An antibody Fv against a Methanosarcinales DUF2007 protein

A threonine at the end of a strand lay at the centre of this site on a DUF2007 domain-containing protein from Methanosarcinales, with hydrophobic side chains beside it and lysines around the rim. All structures and binding effects here were model predictions, and experiments might show otherwise.

Target: MLSRKISVSLCSGKTAFEVNVFTGIDLKRAGKILKAKVITPQIIIFDHGEAEVSLFPAGRMLVKHVKTEDEALQVAKTMLETINGQ

Starting design: VH: EVQLVESGPALVKPTQTLTLTCSFSGFSLSTSGVFLSWIRQPPGKALEWLALIFIFDGTDYITYSSSLKTRLTISKDTSKSQVVLTMTNMDPVDTATYYCARLTKQINGYYELFDLWGRGTLVTVSS VL: QPVLTQPPSASGTPGQRVTISCSGSSSNFDDYGVSWYQQVPGTAPKLLIYGNDQRASGVPDRFSGSKSATSASLAISGLQSEDEADYYCAAIDFFAEDPAVFGGGTKLTVL

A model of the two together, with the target as the first chain:
Amino acid sequence: MLSRKISVSLCSGKTAFEVNVFTGIDLKRAGKILKAKVITPQIIIFDHGEAEVSLFPAGRMLVKHVKTEDEALQVAKTMLETINGQ
Amino acid sequence: EVQLVESGPALVKPTQTLTLTCSFSGFSLSTSGVFLSWIRQPPGKALEWLALIFIFDGTDYITYSSSLKTRLTISKDTSKSQVVLTMTNMDPVDTATYYCARLTKQINGYYELFDLWGRGTLVTVSS
Amino acid sequence: QPVLTQPPSASGTPGQRVTISCSGSSSNFDDYGVSWYQQVPGTAPKLLIYGNDQRASGVPDRFSGSKSATSASLAISGLQSEDEADYYCAAIDFFAEDPAVFGGGTKLTVL
């Protein structure tokens, strides 16, 4: 099995983090599972604790209202576990 | 205090371009889960959805009616709290009351709905 | 995406219970949340019901909604003369070609 790479970077001038999980995401299914407040073909937006997360079809995420890259990475890992593992 | 107001010409000639403005107050389009939509109603006929827009993180996400998309354009002027609809090549069959409406996802998070409507503006297309 | 079919008219007398149906044409209609709108002639539509069965703020509890796999229903109990209006169902699915669809509307007459 190929390792899935996850990258995290701070968005310029913000406390938001860009996280890439480098896989296509079925936004309709993911949005229902994550109980997202916005579910469209272009973007889903959901809350994880105090974090606001936007997720795009190709696996790019924007994680707002977290303080560190480690927190953003953990949000992304939890999201993947939730939509994959049931 | 929360309201939507449509404005634009009452009369348009065939082939002309219609420009309608929705002025909104008491809420922000930047709020997650808030969409602004255009809907029309020909006299004595049913409601017809035209377009919607939402704004997230500085990006506009726009969808148009599949039957009318080549004639429709939405833009925004956030400095004036306005959304503008442009419809090209008007025809007498486009005579209708044009509504601006807010589309939101309610507190249970499962369903979208039009919770706020403007009073509408009648546009007549006639020679 | 679904076609939403409503009867063109309905009627009742004051105090009666009337229902207005909204039939979905597509096999995935069960996945949709249905909302209902009241339009008094000469005015804009007003939200009555969302999420199949949830009343909007300020809507009297004599208005109720329900949904099955193939149809949705708006019920008005204790019918009053001010309930005379047009009623529209709607369905929203951002993954459909047209995200929002309205039914053809039902004119309710209070006899």

HC and LC mark the antibody's heavy and light chains, each numbered sequentially; unprefixed residues belong to the target. That threonine, T40, began against HC F35, HC F54, LC F94 and LC F95. The starting sequence was the first working design.

Trial 1 combined HC G33A, HC D57Y and LC F94Y. The glycine had grazed K37 and V38, the aspartate had formed a salt bridge with K64, and the phenylalanine had rested on T40. Predicted binding went down sharply. No reliable pose emerged, though losing the charge opposite K64 was a plausible cost.

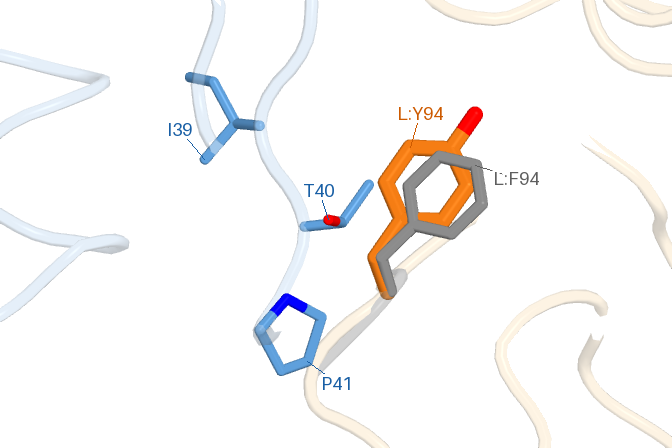
LC F94Y near target I39, T40 and P41, with the old side chain gray, the new one orange and target residues blue. Throughout, dashed lines are the polar contacts of just the one model drawn; only those that persist from model to model count as bonds in the text.

Trial 2 made HC T59F, HC N108D and LC F94L, of which only the last replaced a steady contact, with T40. The variant was predicted to bind more avidly and became the working design. The leucine only brushed I39, T40 and P41, and the other new residues made no lasting contact. HC F54 traded T40 and I43 for I45, and HC S32 lost its hydrogen bond to E52. These contacts did not explain the gain.

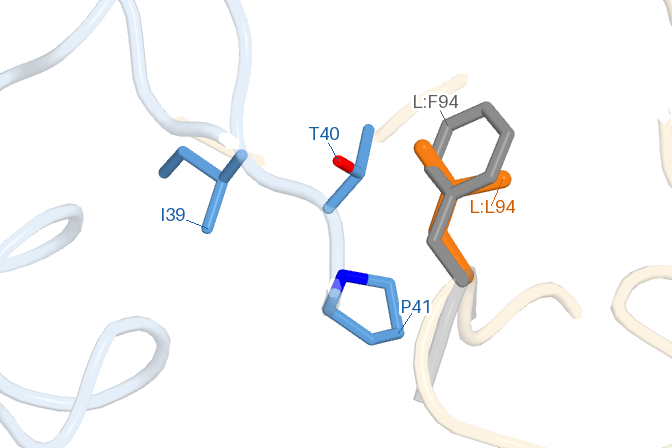
LC F94L near target I39, T40 and P41.

Trial 3 tried HC S32K, HC F35L and HC D57N, whose original residues had met K37, T40 and K64, respectively. The modelled interaction weakened greatly. The new lysine paired with E52 but approached the like-charged K64, the leucine left T40, and the asparagine formed no salt bridge. One new ion pair apparently could not repay those costs.

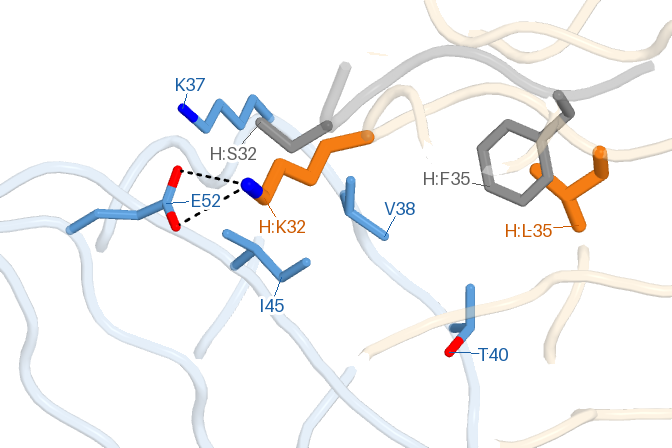
HC S32K and HC F35L with target K37, V38, T40, I45 and E52.

Trial 4 made HC S32N against K37, HC F35L against T40, and LC L94F, where leucine had skimmed I39 to P41. Binding would probably have been severely compromised. No dependable pose was found, but a second loss involving HC F35L suggested that T40 needed the ring's reach.

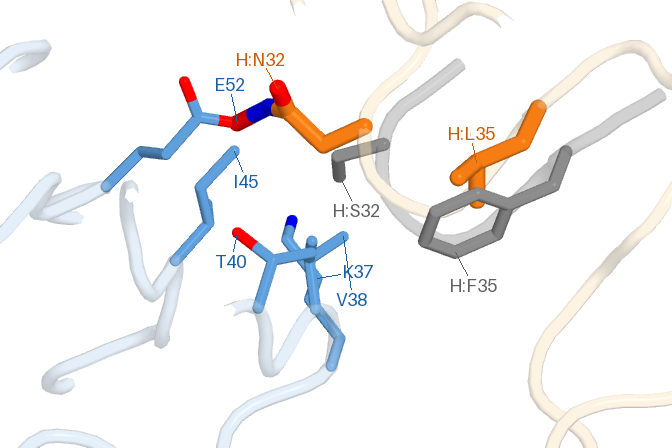
HC S32N and HC F35L with target K37, V38, T40, I45 and E52.

Trial 5 brought HC F56L, HC Y110N and LC L94Y. The phenylalanine had covered I43, I45 and E52, the tyrosine had leaned on K32, and the leucine had brushed the T40 region. The set was predicted to be strongly affinity-reducing. Without a trustworthy pose, the cause remained open.

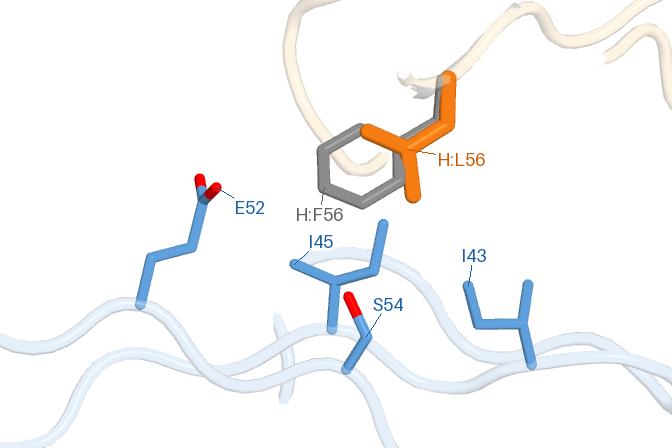
HC F56L, laid onto the earlier design's pose, with target I43, I45, E52 and S54.

Trial 6 introduced HC F35S, HC F54P and LC F95R. These rings had lain against T40, against V38 and I45, and across L27, K28 and I39 to P41, respectively. The computed effect on affinity was highly detrimental. No pose was convincing; presumably much nonpolar packing had gone, and arginine would have brought positive charge toward K28.

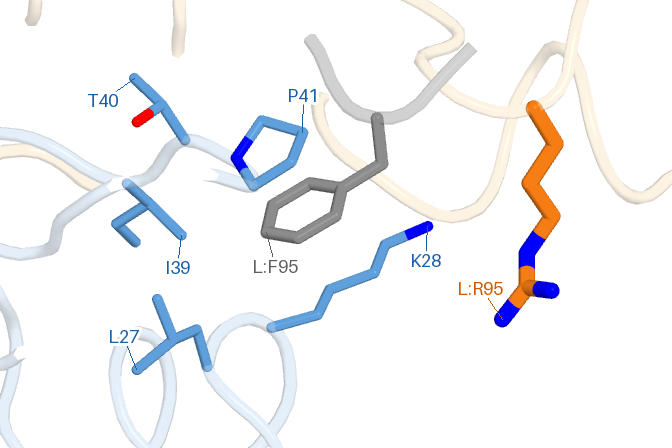
LC F95R, laid onto the earlier design's pose, with target L27, K28, I39, T40 and P41.

Trial 7 made HC D57P at the K64 salt bridge, LC L94V at the light contact around T40, and LC F95Y on the patch between L27 and P41. Predicted binding fell steeply, and no reliable pose emerged. Proline could not pair with lysine, and the tyrosine hydroxyl may have suited the largely nonpolar patch poorly.

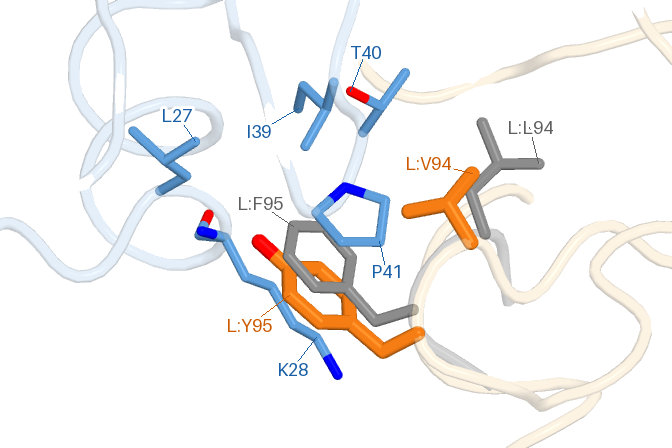
LC F95Y and LC L94V with target L27, K28, I39, T40 and P41.

Trial 8 combined HC T31S, HC F35G and HC F56H. The threonine had no steady partner, while the rings had touched T40 and the I43, I45 and E52 surface, respectively. The variant was likely to bind far less avidly. Histidine kept I45 and hydrogen-bonded to S54, and HC F54 moved from I45 to T40. Glycine offered T40 nothing, making it a likely culprit.

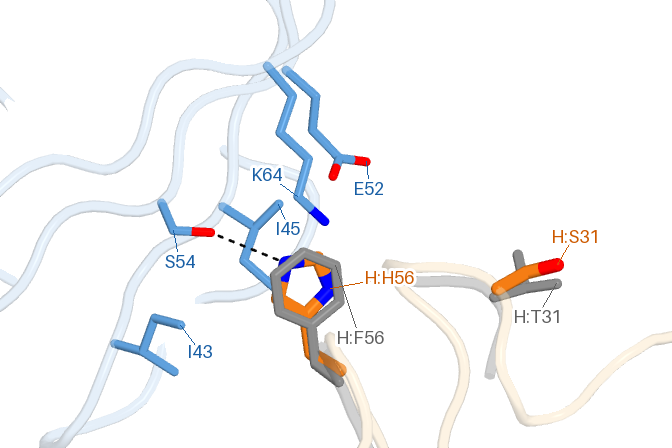
HC F56H and HC T31S with target I43, I45, E52, S54 and K64.

Trial 9 tried HC E112F, LC D31N and LC F95W. The glutamate had grazed I39, the aspartate had no regular contact, and the phenylalanine had occupied the patch beside K28. The modelled interaction became much weaker. Tryptophan kept the same partners and the new phenylalanine just reached K37, but LC D93 lost its salt bridge to K28. Removing two acids opposite a lysine-rich surface may also have hurt.

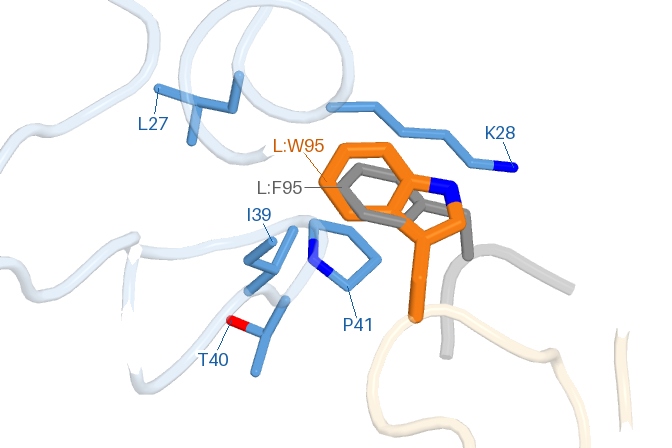
LC F95W with target L27, K28, I39, T40 and P41.

Trial 10 made HC F54S against V38 and I45, HC Y110Q against K32, and LC D31I, where there had been no steady contact. Binding would probably have suffered. Both new HC residues lost touch with the target, and the isoleucine only skimmed K28 and K32. HC F56 picked up V38, apparently without making up for the missing rings.

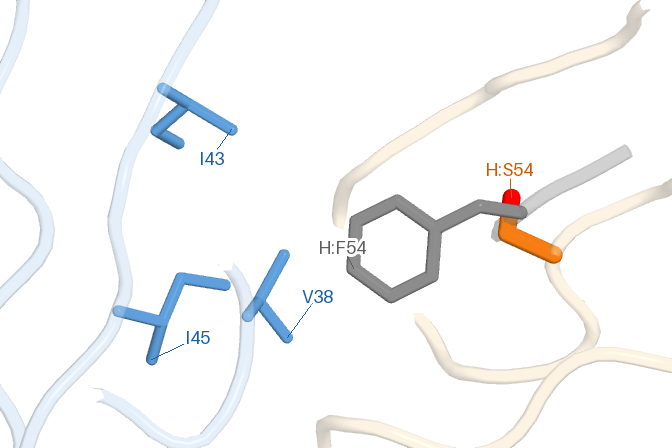
HC F54S with target V38, I43 and I45.

Trial 11 brought HC F54I, HC Y110F and LC D93Y. The old residues had covered V38 and I45, leaned on K32, and paired with K28, respectively. The prediction marked the set as strongly affinity-reducing. The pose shifted, leaving isoleucine just reaching T40 and phenylalanine on I39. Tyrosine hydrogen-bonded to K28, probably a poor replacement for a charged partner.

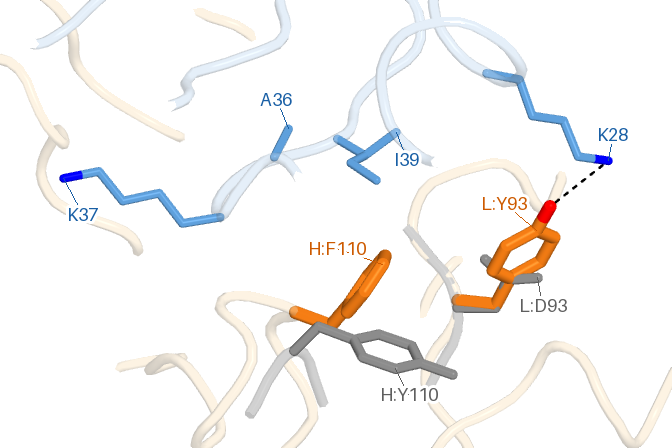
HC Y110F and LC D93Y, with the old binder laid onto the new pose, near target K28, A36, K37 and I39.

Trial 12 introduced HC G33L, HC F56L and LC D31G. The glycine had grazed K37 and V38, the phenylalanine had spanned I43, I45 and E52, and the aspartate had no steady partner. The expected effect on affinity was detrimental. HC L33 settled against K37 and V38, but HC L56 held only I45, suggesting that leucine covered this partly polar surface poorly.

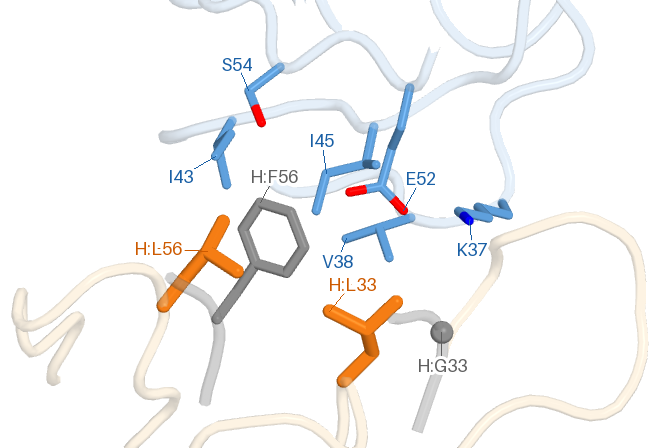
HC F56L and HC G33L with target K37, V38, I43, I45, E52 and S54.

Trial 13 made HC Y110R against K32, LC D31S at a position without steady contact, and LC L94Y at the edge of I39 to P41. Predicted binding went down. Tyrosine rested on T40, but arginine found no partner and the salt bridge from LC D93 to K28 disappeared. A more positive binder may have suited the lysine rim less well.

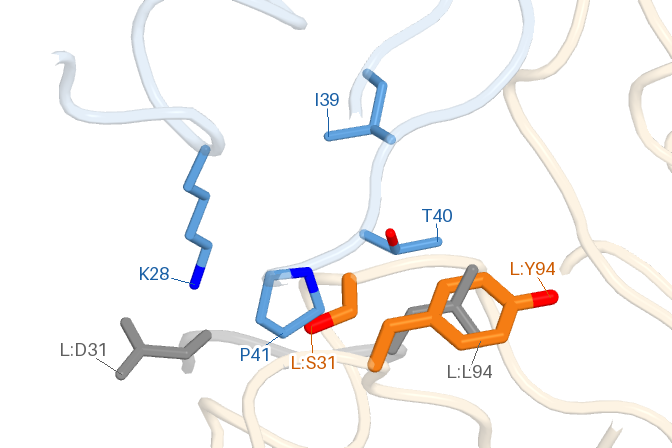
LC L94Y and LC D31S with target K28, I39, T40 and P41.

Trial 14 combined HC G33A, HC F56H and HC D60Q. The glycine had brushed K37 and V38, the phenylalanine had covered I43, I45 and E52, and the aspartate had no lasting contact. The variant was predicted to bind more avidly and became the working design. Alanine rested on K37, histidine kept I45 while hydrogen-bonding to E52, and glutamine grazed Q42. HC F59 gained Q42 and I43, although HC D57 now lay near the like-charged E52. No substitution could take sole credit, but the result suggested that the losses in trials 1 and 8 owed more to the accompanying changes than to the alanine or histidine.

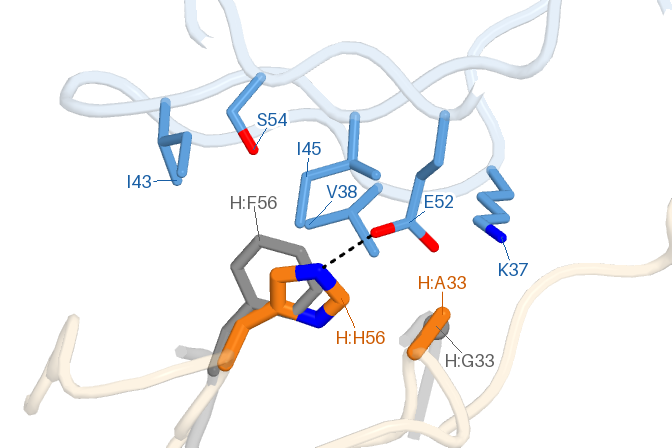
HC F56H and HC G33A with target K37, V38, I43, I45, E52 and S54.

Trial 15 tried HC F35G, HC D57G and HC Y110P, whose original residues had met V38 and T40, K64, and K32, respectively. The modelled interaction weakened. Proline still touched K32, but neither glycine made steady contact, and HC F54 left V38 and I45. Relieving repulsion from E52 apparently did not offset the lost packing and salt bridge.

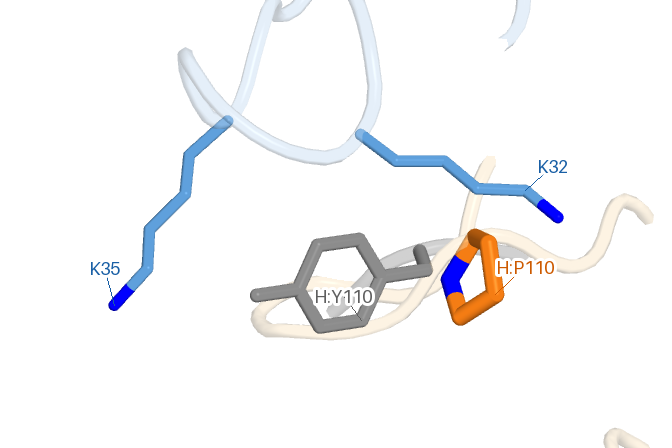
HC Y110P with target K32 and K35.

Trial 16 made HC A33G against K37, HC Y110P against K32, and LC Q54E, where there had been no steady contact. Binding would probably have been about unchanged, and the working design was kept. The pose shifted, proline left K32, and HC H56 lost its bond to E52, while HC S32 gained K37 and HC F54 traded I45 for T40 and I43. Neither the alanine nor the tyrosine therefore seemed indispensable.

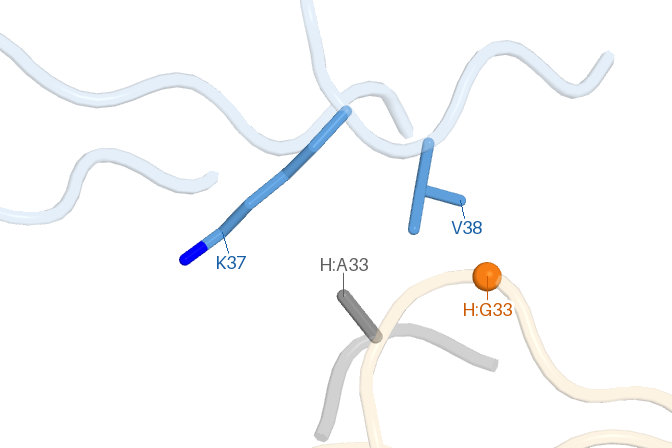
HC A33G with target K37 and V38.

The best design came from trial 14, carrying HC G33A, HC F56H, HC T59F, HC D60Q, HC N108D and LC F94L. It was predicted to bind better than the start, with moderate confidence in its interface.

Final design: VH: EVQLVESGPALVKPTQTLTLTCSFSGFSLSTSAVFLSWIRQPPGKALEWLALIFIHDGFQYITYSSSLKTRLTISKDTSKSQVVLTMTNMDPVDTATYYCARLTKQIDGYYELFDLWGRGTLVTVSS VL: QPVLTQPPSASGTPGQRVTISCSGSSSNFDDYGVSWYQQVPGTAPKLLIYGNDQRASGVPDRFSGSKSATSASLAISGLQSEDEADYYCAAIDLFAEDPAVFGGGTKLTVL

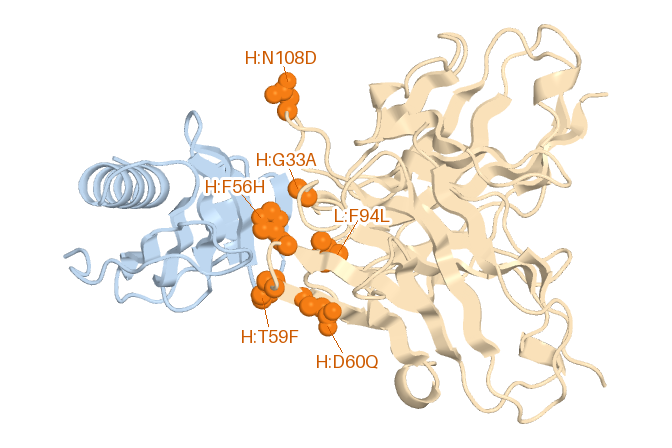
The whole final complex, with the target pale blue, the binder pale orange and side chains that differ from the start as orange spheres.

Because substitutions always came in groups, each preference remained an inference. The predictions favored phenylalanine at HC F35, HC F54 and LC F95, covering the mostly nonpolar surface from V38 to P41 and I45, and acids at HC D57 and LC D93 to meet K64 and K28. Every variant replacing one of these fared worse. At HC position 56, over I45 and E52, they favored a ring, phenylalanine or histidine, over leucine. HC F59 and HC Y61 supplied aromatic packing around Q42, and HC K105 hydrogen-bonded to the A36 backbone. Small residues suited HC position 33, and leucine sufficed at LC position 94. The changes to avoid were shrinking the central rings, altering even the kind of ring at LC F95, removing the paired acids, and adding positive charge near the target's lysines.